Interviewer: A cysteine sits on a strand in this binding site, near several acidic residues and a helix. What protein is it in?

Designer: A HicB-like antitoxin from Bacillota, possibly a single domain of it. The binder is an antibody Fv. Every structure and binding effect we discuss is computed, not measured.

Interviewer: The target sequence is: MKTLSDYMKMNYRMEIVEDAEEGGFVVSFPELSGCLTCGDTKEKAIVNAIDAKRAWFEAALEAGMEINIPGAPSKDI

The starting Fv is: VH: QVQLVQSGAEVKKPGASVKVSCKASGYTFTSFFISWVRQAPGQGLEWMGWIKFGYDDTSYNQKLQGRVTMTTDTSTSTAYMELRSLRSDDTAVYYCARADDLLLGVLLYWGQGTLVTVSS VL: DIVMTQSPDSLAVSLGERATINCKSSQSLYHRLFGIIRLTWYQQKPGQPPKLLIYWASTRYSGVPDRFSGSGSGTDFTLTISSLQAEDVAVYYCQSQRFRGYTFGQGTKLEIK

How do we name residues?

Designer: H: marks the heavy chain and L: the light, each numbered sequentially. Unprefixed residues, like that cysteine, Cys38, are the target's. Each candidate is compared with the reference, the best design so far.

Interviewer: Which binds more tightly, the H:p.Gly105Phe candidate or the starting design?

Designer: The candidate, by a wide predicted margin, so it becomes the reference. In CDR-H3, the glycine makes no steady contact, whereas phenylalanine packs against Cys38. L:Phe99 also settles onto Cys38 and Gly39. Covering this nonpolar patch probably outweighs the salt bridges L:Arg98 loses with Glu21 and Glu22.

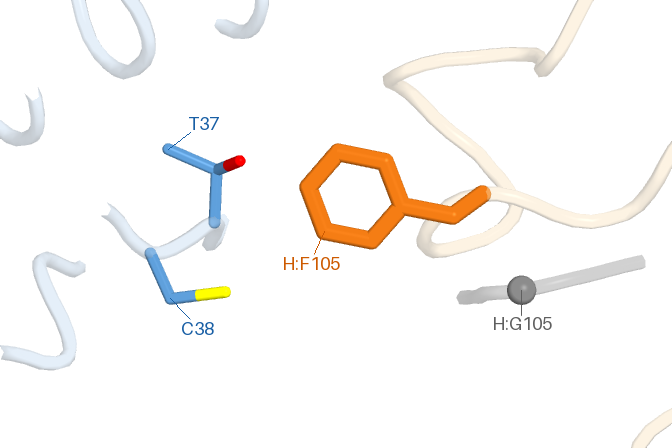
H:p.Gly105Phe beside Thr37 and Cys38, with the old side chain gray, the new one orange and target residues blue. In every panel, a dashed line is a polar contact in that particular model; the description keeps to bonds found in a majority of the models.

Interviewer: True or false: with L:p.His31Tyr, the binder no longer binds as well as the reference.

Designer: True, it is predicted to bind less well, so histidine stays. Either residue hydrogen-bonds to Asp19 from CDR-L1, but with tyrosine the pose shifts. L:Leu33 leaves Asp19 and Val26, and H:Asp57 loses its salt bridge with Lys44. The larger ring may not fit the original arrangement.

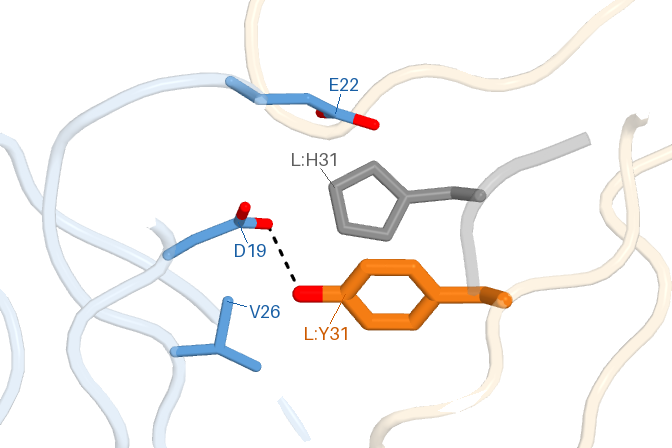
L:p.His31Tyr with Asp19, Glu22 and Val26.

Interviewer: Would H:p.Leu104Thr + H:p.Phe105Leu + L:p.Arg98Phe be a gain or a loss?

Designer: A large predicted loss, and we keep none of it. The two CDR-H3 positions lose their hold on Leu36 and Cys38, and L:Phe34 comes off Thr37. Position L:98 still touches Glu22. Uncovering the strand is a plausible cause, though I cannot divide the blame among the mutations.

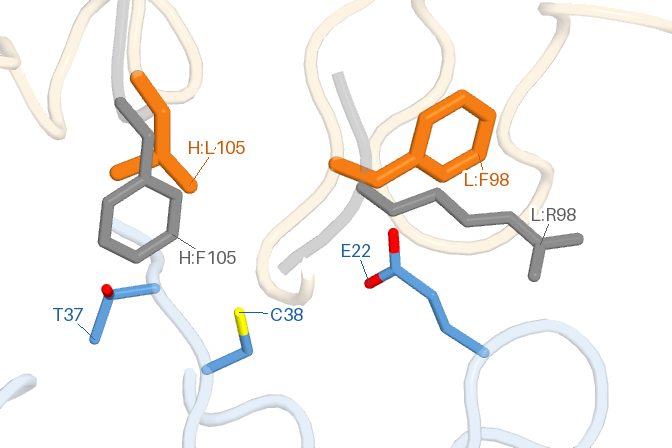
L:p.Arg98Phe and H:p.Phe105Leu with Glu22, Thr37 and Cys38.

Interviewer: What would you expect from L:p.Arg98Asn?

Designer: Roughly unchanged binding, so the reference stands. This CDR-L3 arginine rests against Glu22 without a salt bridge, and asparagine only grazes it, while L:Phe99 picks up Gly23. The positive charge seems to contribute little.

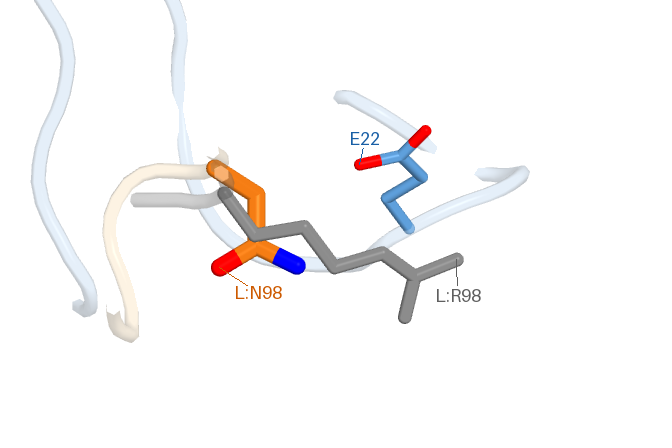
L:p.Arg98Asn next to Glu22.

Interviewer: Does H:p.Phe105Leu alone reduce affinity?

Designer: Yes, predicted affinity falls, and we keep phenylalanine. Leucine lies against Leu36 and Thr37 instead of Cys38. The pose moves, H:Leu104 loses Leu36, and the salt bridge from H:Asp57 to Lys44 breaks. Hydrophobicity alone appears insufficient here; the flat ring probably fits better.

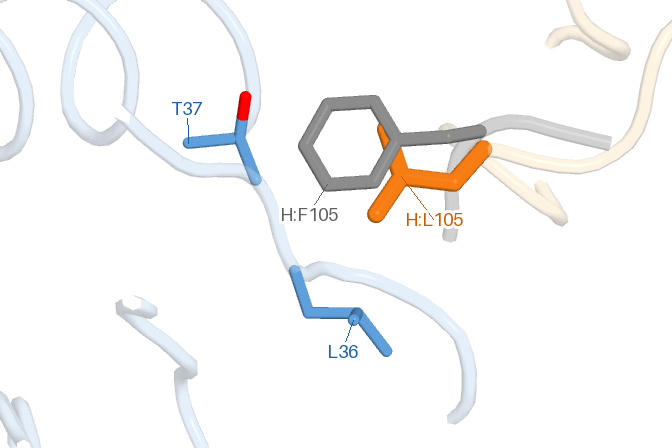
H:p.Phe105Leu with Leu36 and Thr37, the old binder laid onto the new pose.

Interviewer: Is the H:p.Phe29Ser candidate worse than the reference?

Designer: No, it is predicted to be better, and it takes over as the reference. In CDR-H1, phenylalanine packs against Arg54, which serine hardly reaches, so the local contact doesn't explain the gain. A wider adjustment may: H:Lys52 now meets Val47, H:Asp101 meets Asp51, L:Arg98 regains a salt bridge with Glu22, and H:Asp57 no longer sits close to the like-charged Asp40.

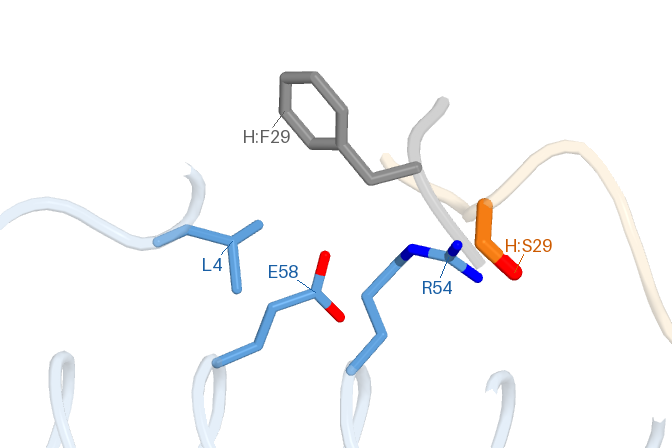
H:p.Phe29Ser with Leu4, Arg54 and Glu58.

Interviewer: Compare H:p.Lys52Arg with the reference. Which binds more tightly?

Designer: The reference, by far, in the prediction. From CDR-H2, lysine hydrogen-bonds to Asn48 and forms a salt bridge with Asp51. Arginine touches Val47 and Asn48 but makes neither bond. The pose shifts, and H:Ser31 loses its hydrogen bond to Asp51. The charge is the same, so the broader guanidinium group probably fits poorly. Lysine stays.

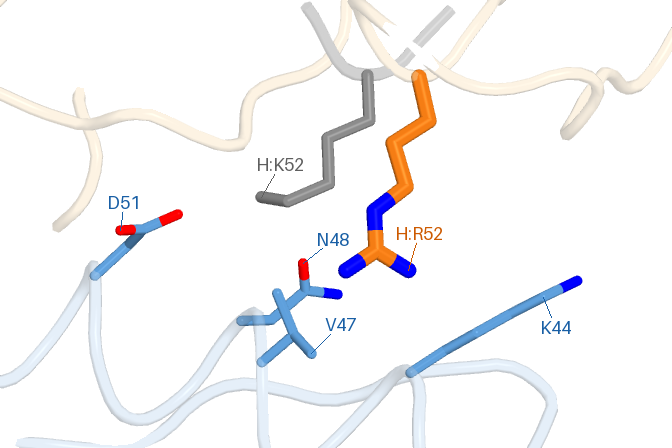
H:p.Lys52Arg among Lys44, Val47, Asn48 and Asp51.

Interviewer: True or false: H:p.Asp101Tyr binds less well than the reference.

Designer: False; modelled binding improves, and we carry it forward. The CDR-H3 aspartate puts a negative charge beside Asp51. Tyrosine instead hydrogen-bonds to Asp51 and packs against both it and Ala52. Exchanging repulsion for a hydrogen bond likely helps, even though H:Ser31 gives up its own bond to Asp51.

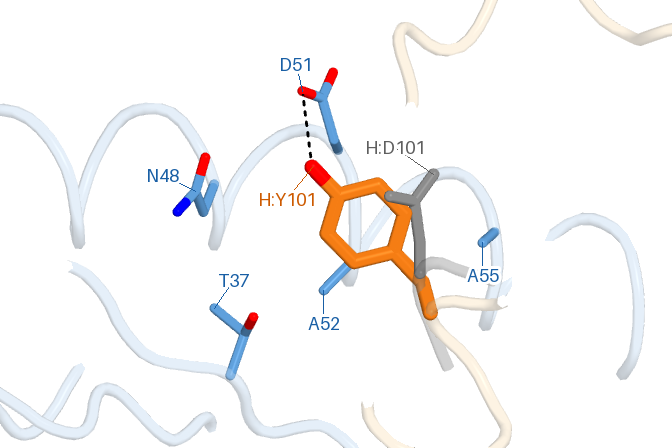
H:p.Asp101Tyr with Thr37, Asn48, Asp51, Ala52 and Ala55.

Interviewer: Is H:p.Leu108Tyr + L:p.Phe34Leu + L:p.Phe99Ile a gain or a loss?

Designer: A predicted loss, so the reference holds. Neither residue at H:108 makes steady contact. At L:34, leucine keeps Val26 and Leu36 but loses Thr37 and Cys38. At L:99, isoleucine keeps Cys38 and Gly39 and adds Glu22 and Asp40. H:Leu102 also leaves Trp56. The lost packing may be responsible, but this candidate isolates no single mutation.

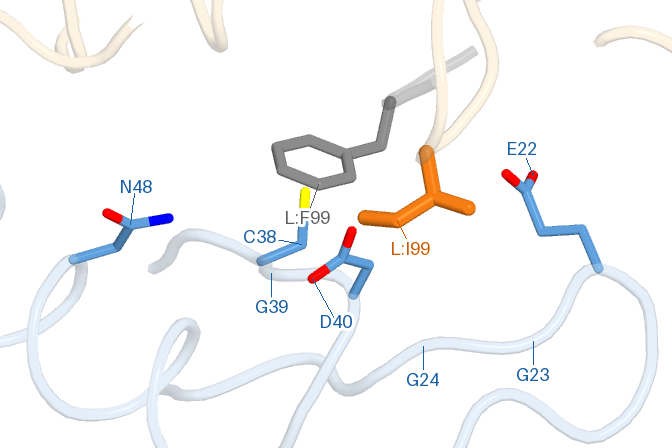
L:p.Phe99Ile with Glu22, Gly23, Gly24, Cys38, Gly39, Asp40 and Asn48.

Interviewer: What would you expect from L:p.Arg98Asn on the current reference?

Designer: Expect about the same binding, and no change of reference. Both side chains lie against Glu22. L:Arg100 loses its salt bridge with Asp40 at no evident cost, perhaps because water competes well for such charges.

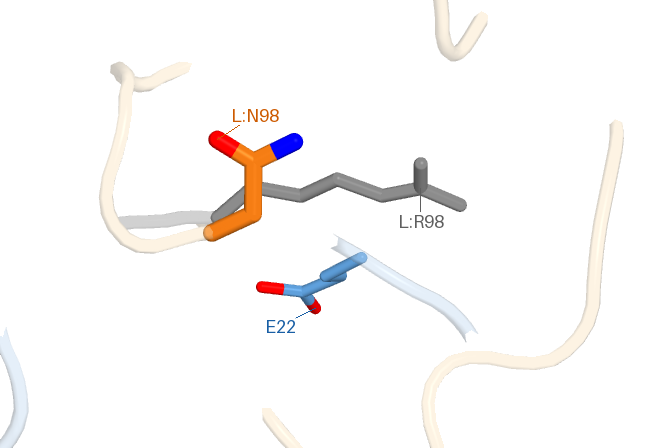
L:p.Arg98Asn beside Glu22.

Interviewer: Does H:p.Asp57Ser reduce affinity?

Designer: Yes, computed affinity drops, so aspartate remains. This CDR-H2 residue packs against Lys44 and forms a salt bridge with it, while again lying near Asp40. Serine removes that repulsion but scarcely reaches Lys44. The attraction seems to be worth more than the repulsion costs.

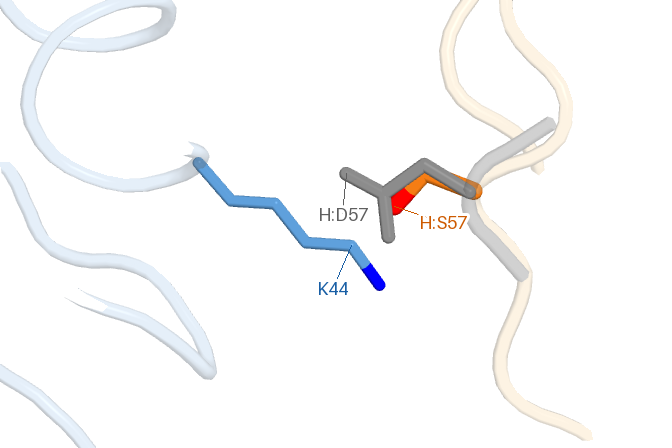
H:p.Asp57Ser next to Lys44.

Interviewer: Is H:p.Phe33Tyr + L:p.Arg98Asn + L:p.Phe99Ile worse than the reference?

Designer: No, the prediction is better, and all three mutations enter the reference. In CDR-H1, tyrosine keeps phenylalanine's packing on Asn48 and adds a hydrogen bond to it. L:Asn98 makes only glancing contact with Glu22. L:Ile99 retains Cys38 and Gly39, reaches Glu22 and Asp40, and gains a backbone hydrogen bond with Glu22. Either H:33 or L:99 could explain the gain; this candidate cannot separate them.

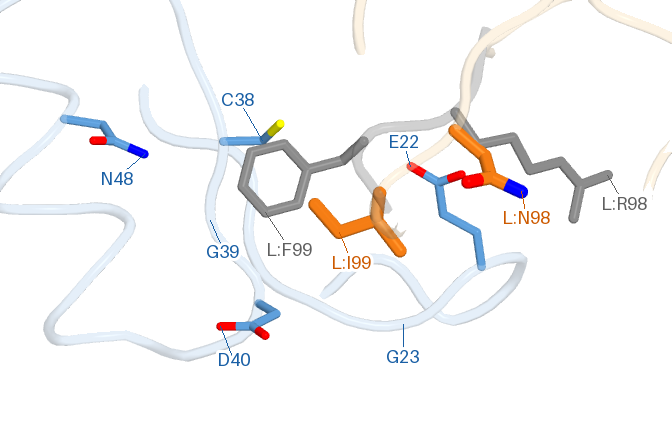
L:p.Phe99Ile and L:p.Arg98Asn with Glu22, Gly23, Cys38, Gly39, Asp40 and Asn48.

Interviewer: Which binds more tightly, L:p.Ile99Phe or the reference?

Designer: The reference is predicted to, so isoleucine stays. Phenylalanine keeps the backbone bond with Glu22 but lies against Gly23 and Gly24, leaving Cys38, Gly39 and Asp40. L:His31 also loses a hydrogen bond to Glu22. This reversal shows isoleucine contributing in this background, probably by spanning the Glu22 loop and the Cys38 strand. It also suggests that the earlier combination with L:p.Phe34Leu suffered from something other than the isoleucine.

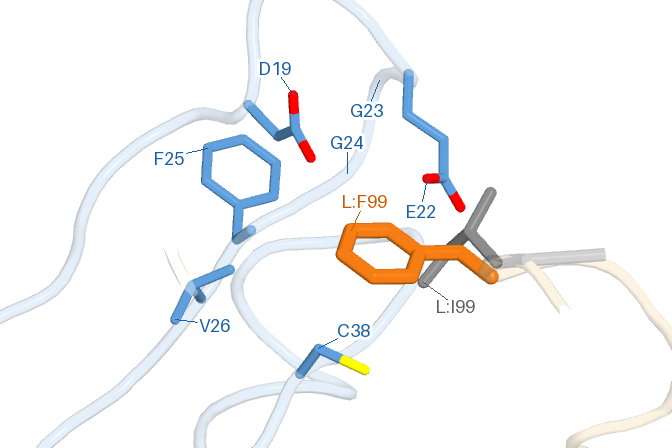
L:p.Ile99Phe with Asp19, Glu22, Gly23, Gly24, Phe25, Val26 and Cys38.

Interviewer: True or false: L:p.Arg38Gln weakens binding.

Designer: False; it is predicted to bind about as well, and the reference is unchanged. The CDR-L1 arginine forms a salt bridge with Glu22, whereas glutamine has no steady contact. That bridge appears dispensable, perhaps because L:His31 and L:Ile99 already engage Glu22.

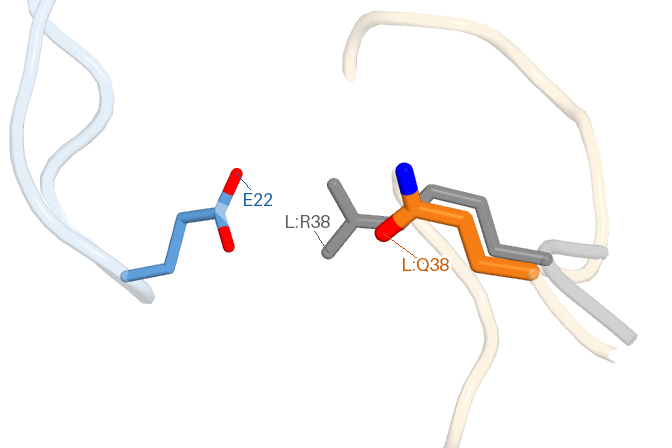
L:p.Arg38Gln near Glu22.

Interviewer: Would H:p.Ser29Tyr be a gain or a loss?

Designer: Neither, by prediction, so serine stays. Tyrosine packs against Leu4 and Arg54, where serine only brushes Arg54, yet the added contact brings no clear benefit. Since this large ring is tolerated, size alone is unlikely to explain why serine did better than phenylalanine.

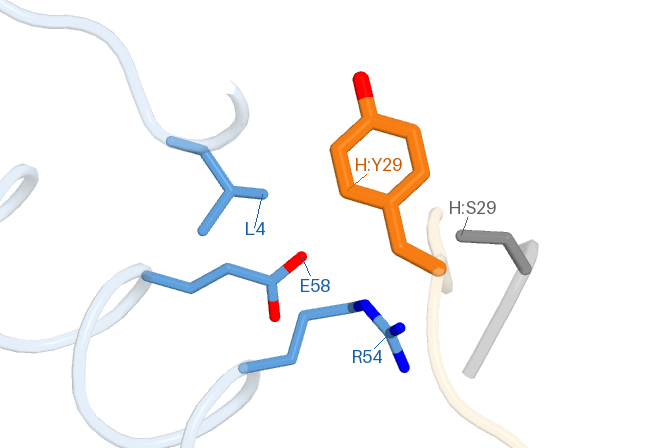
H:p.Ser29Tyr with Leu4, Arg54 and Glu58.

Interviewer: Which design comes out best overall?

Designer: The one carrying H:p.Phe29Ser + H:p.Phe33Tyr + H:p.Asp101Tyr + H:p.Gly105Phe + L:p.Arg98Asn + L:p.Phe99Ile. It is predicted to bind far better than the start, with a confidently modelled interface.

Its sequence is: VH: QVQLVQSGAEVKKPGASVKVSCKASGYTSTSFYISWVRQAPGQGLEWMGWIKFGYDDTSYNQKLQGRVTMTTDTSTSTAYMELRSLRSDDTAVYYCARADYLLLFVLLYWGQGTLVTVSS VL: DIVMTQSPDSLAVSLGERATINCKSSQSLYHRLFGIIRLTWYQQKPGQPPKLLIYWASTRYSGVPDRFSGSGSGTDFTLTISSLQAEDVAVYYCQSQNIRGYTFGQGTKLEIK

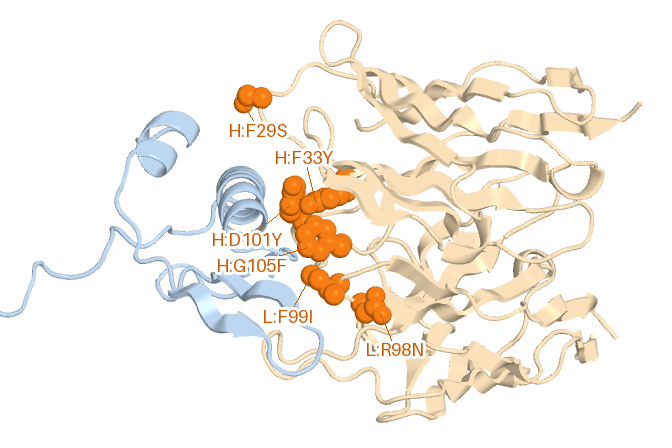
The final complex, with the target pale blue, the binder pale orange and side chains that differ from the start as orange spheres.

Interviewer: So what does this target want from a binder?

Designer: The predictions favor well-fitted nonpolar cover over the strand from Leu36 to Gly39: phenylalanine at H:105 and isoleucine at L:99, supported by H:Leu104 and L:Phe34, which were only changed in combinations. Along the helix, they favor specific polar partners: lysine at H:52 for Asn48 and Asp51, tyrosine at H:101 for Asp51, and aspartate at H:57 for Lys44. Tyrosine at H:33 also bonds to Asn48, though its separate value is untested. Near Asp19 and Glu22, histidine at L:31 is preferred to tyrosine, while the arginines at L:38 and L:98 appear optional.

They argue against placing a negative charge beside Asp51, giving up contact with Cys38 or Lys44, and assuming that a similar side chain will do, as with arginine at H:52 or leucine at H:105.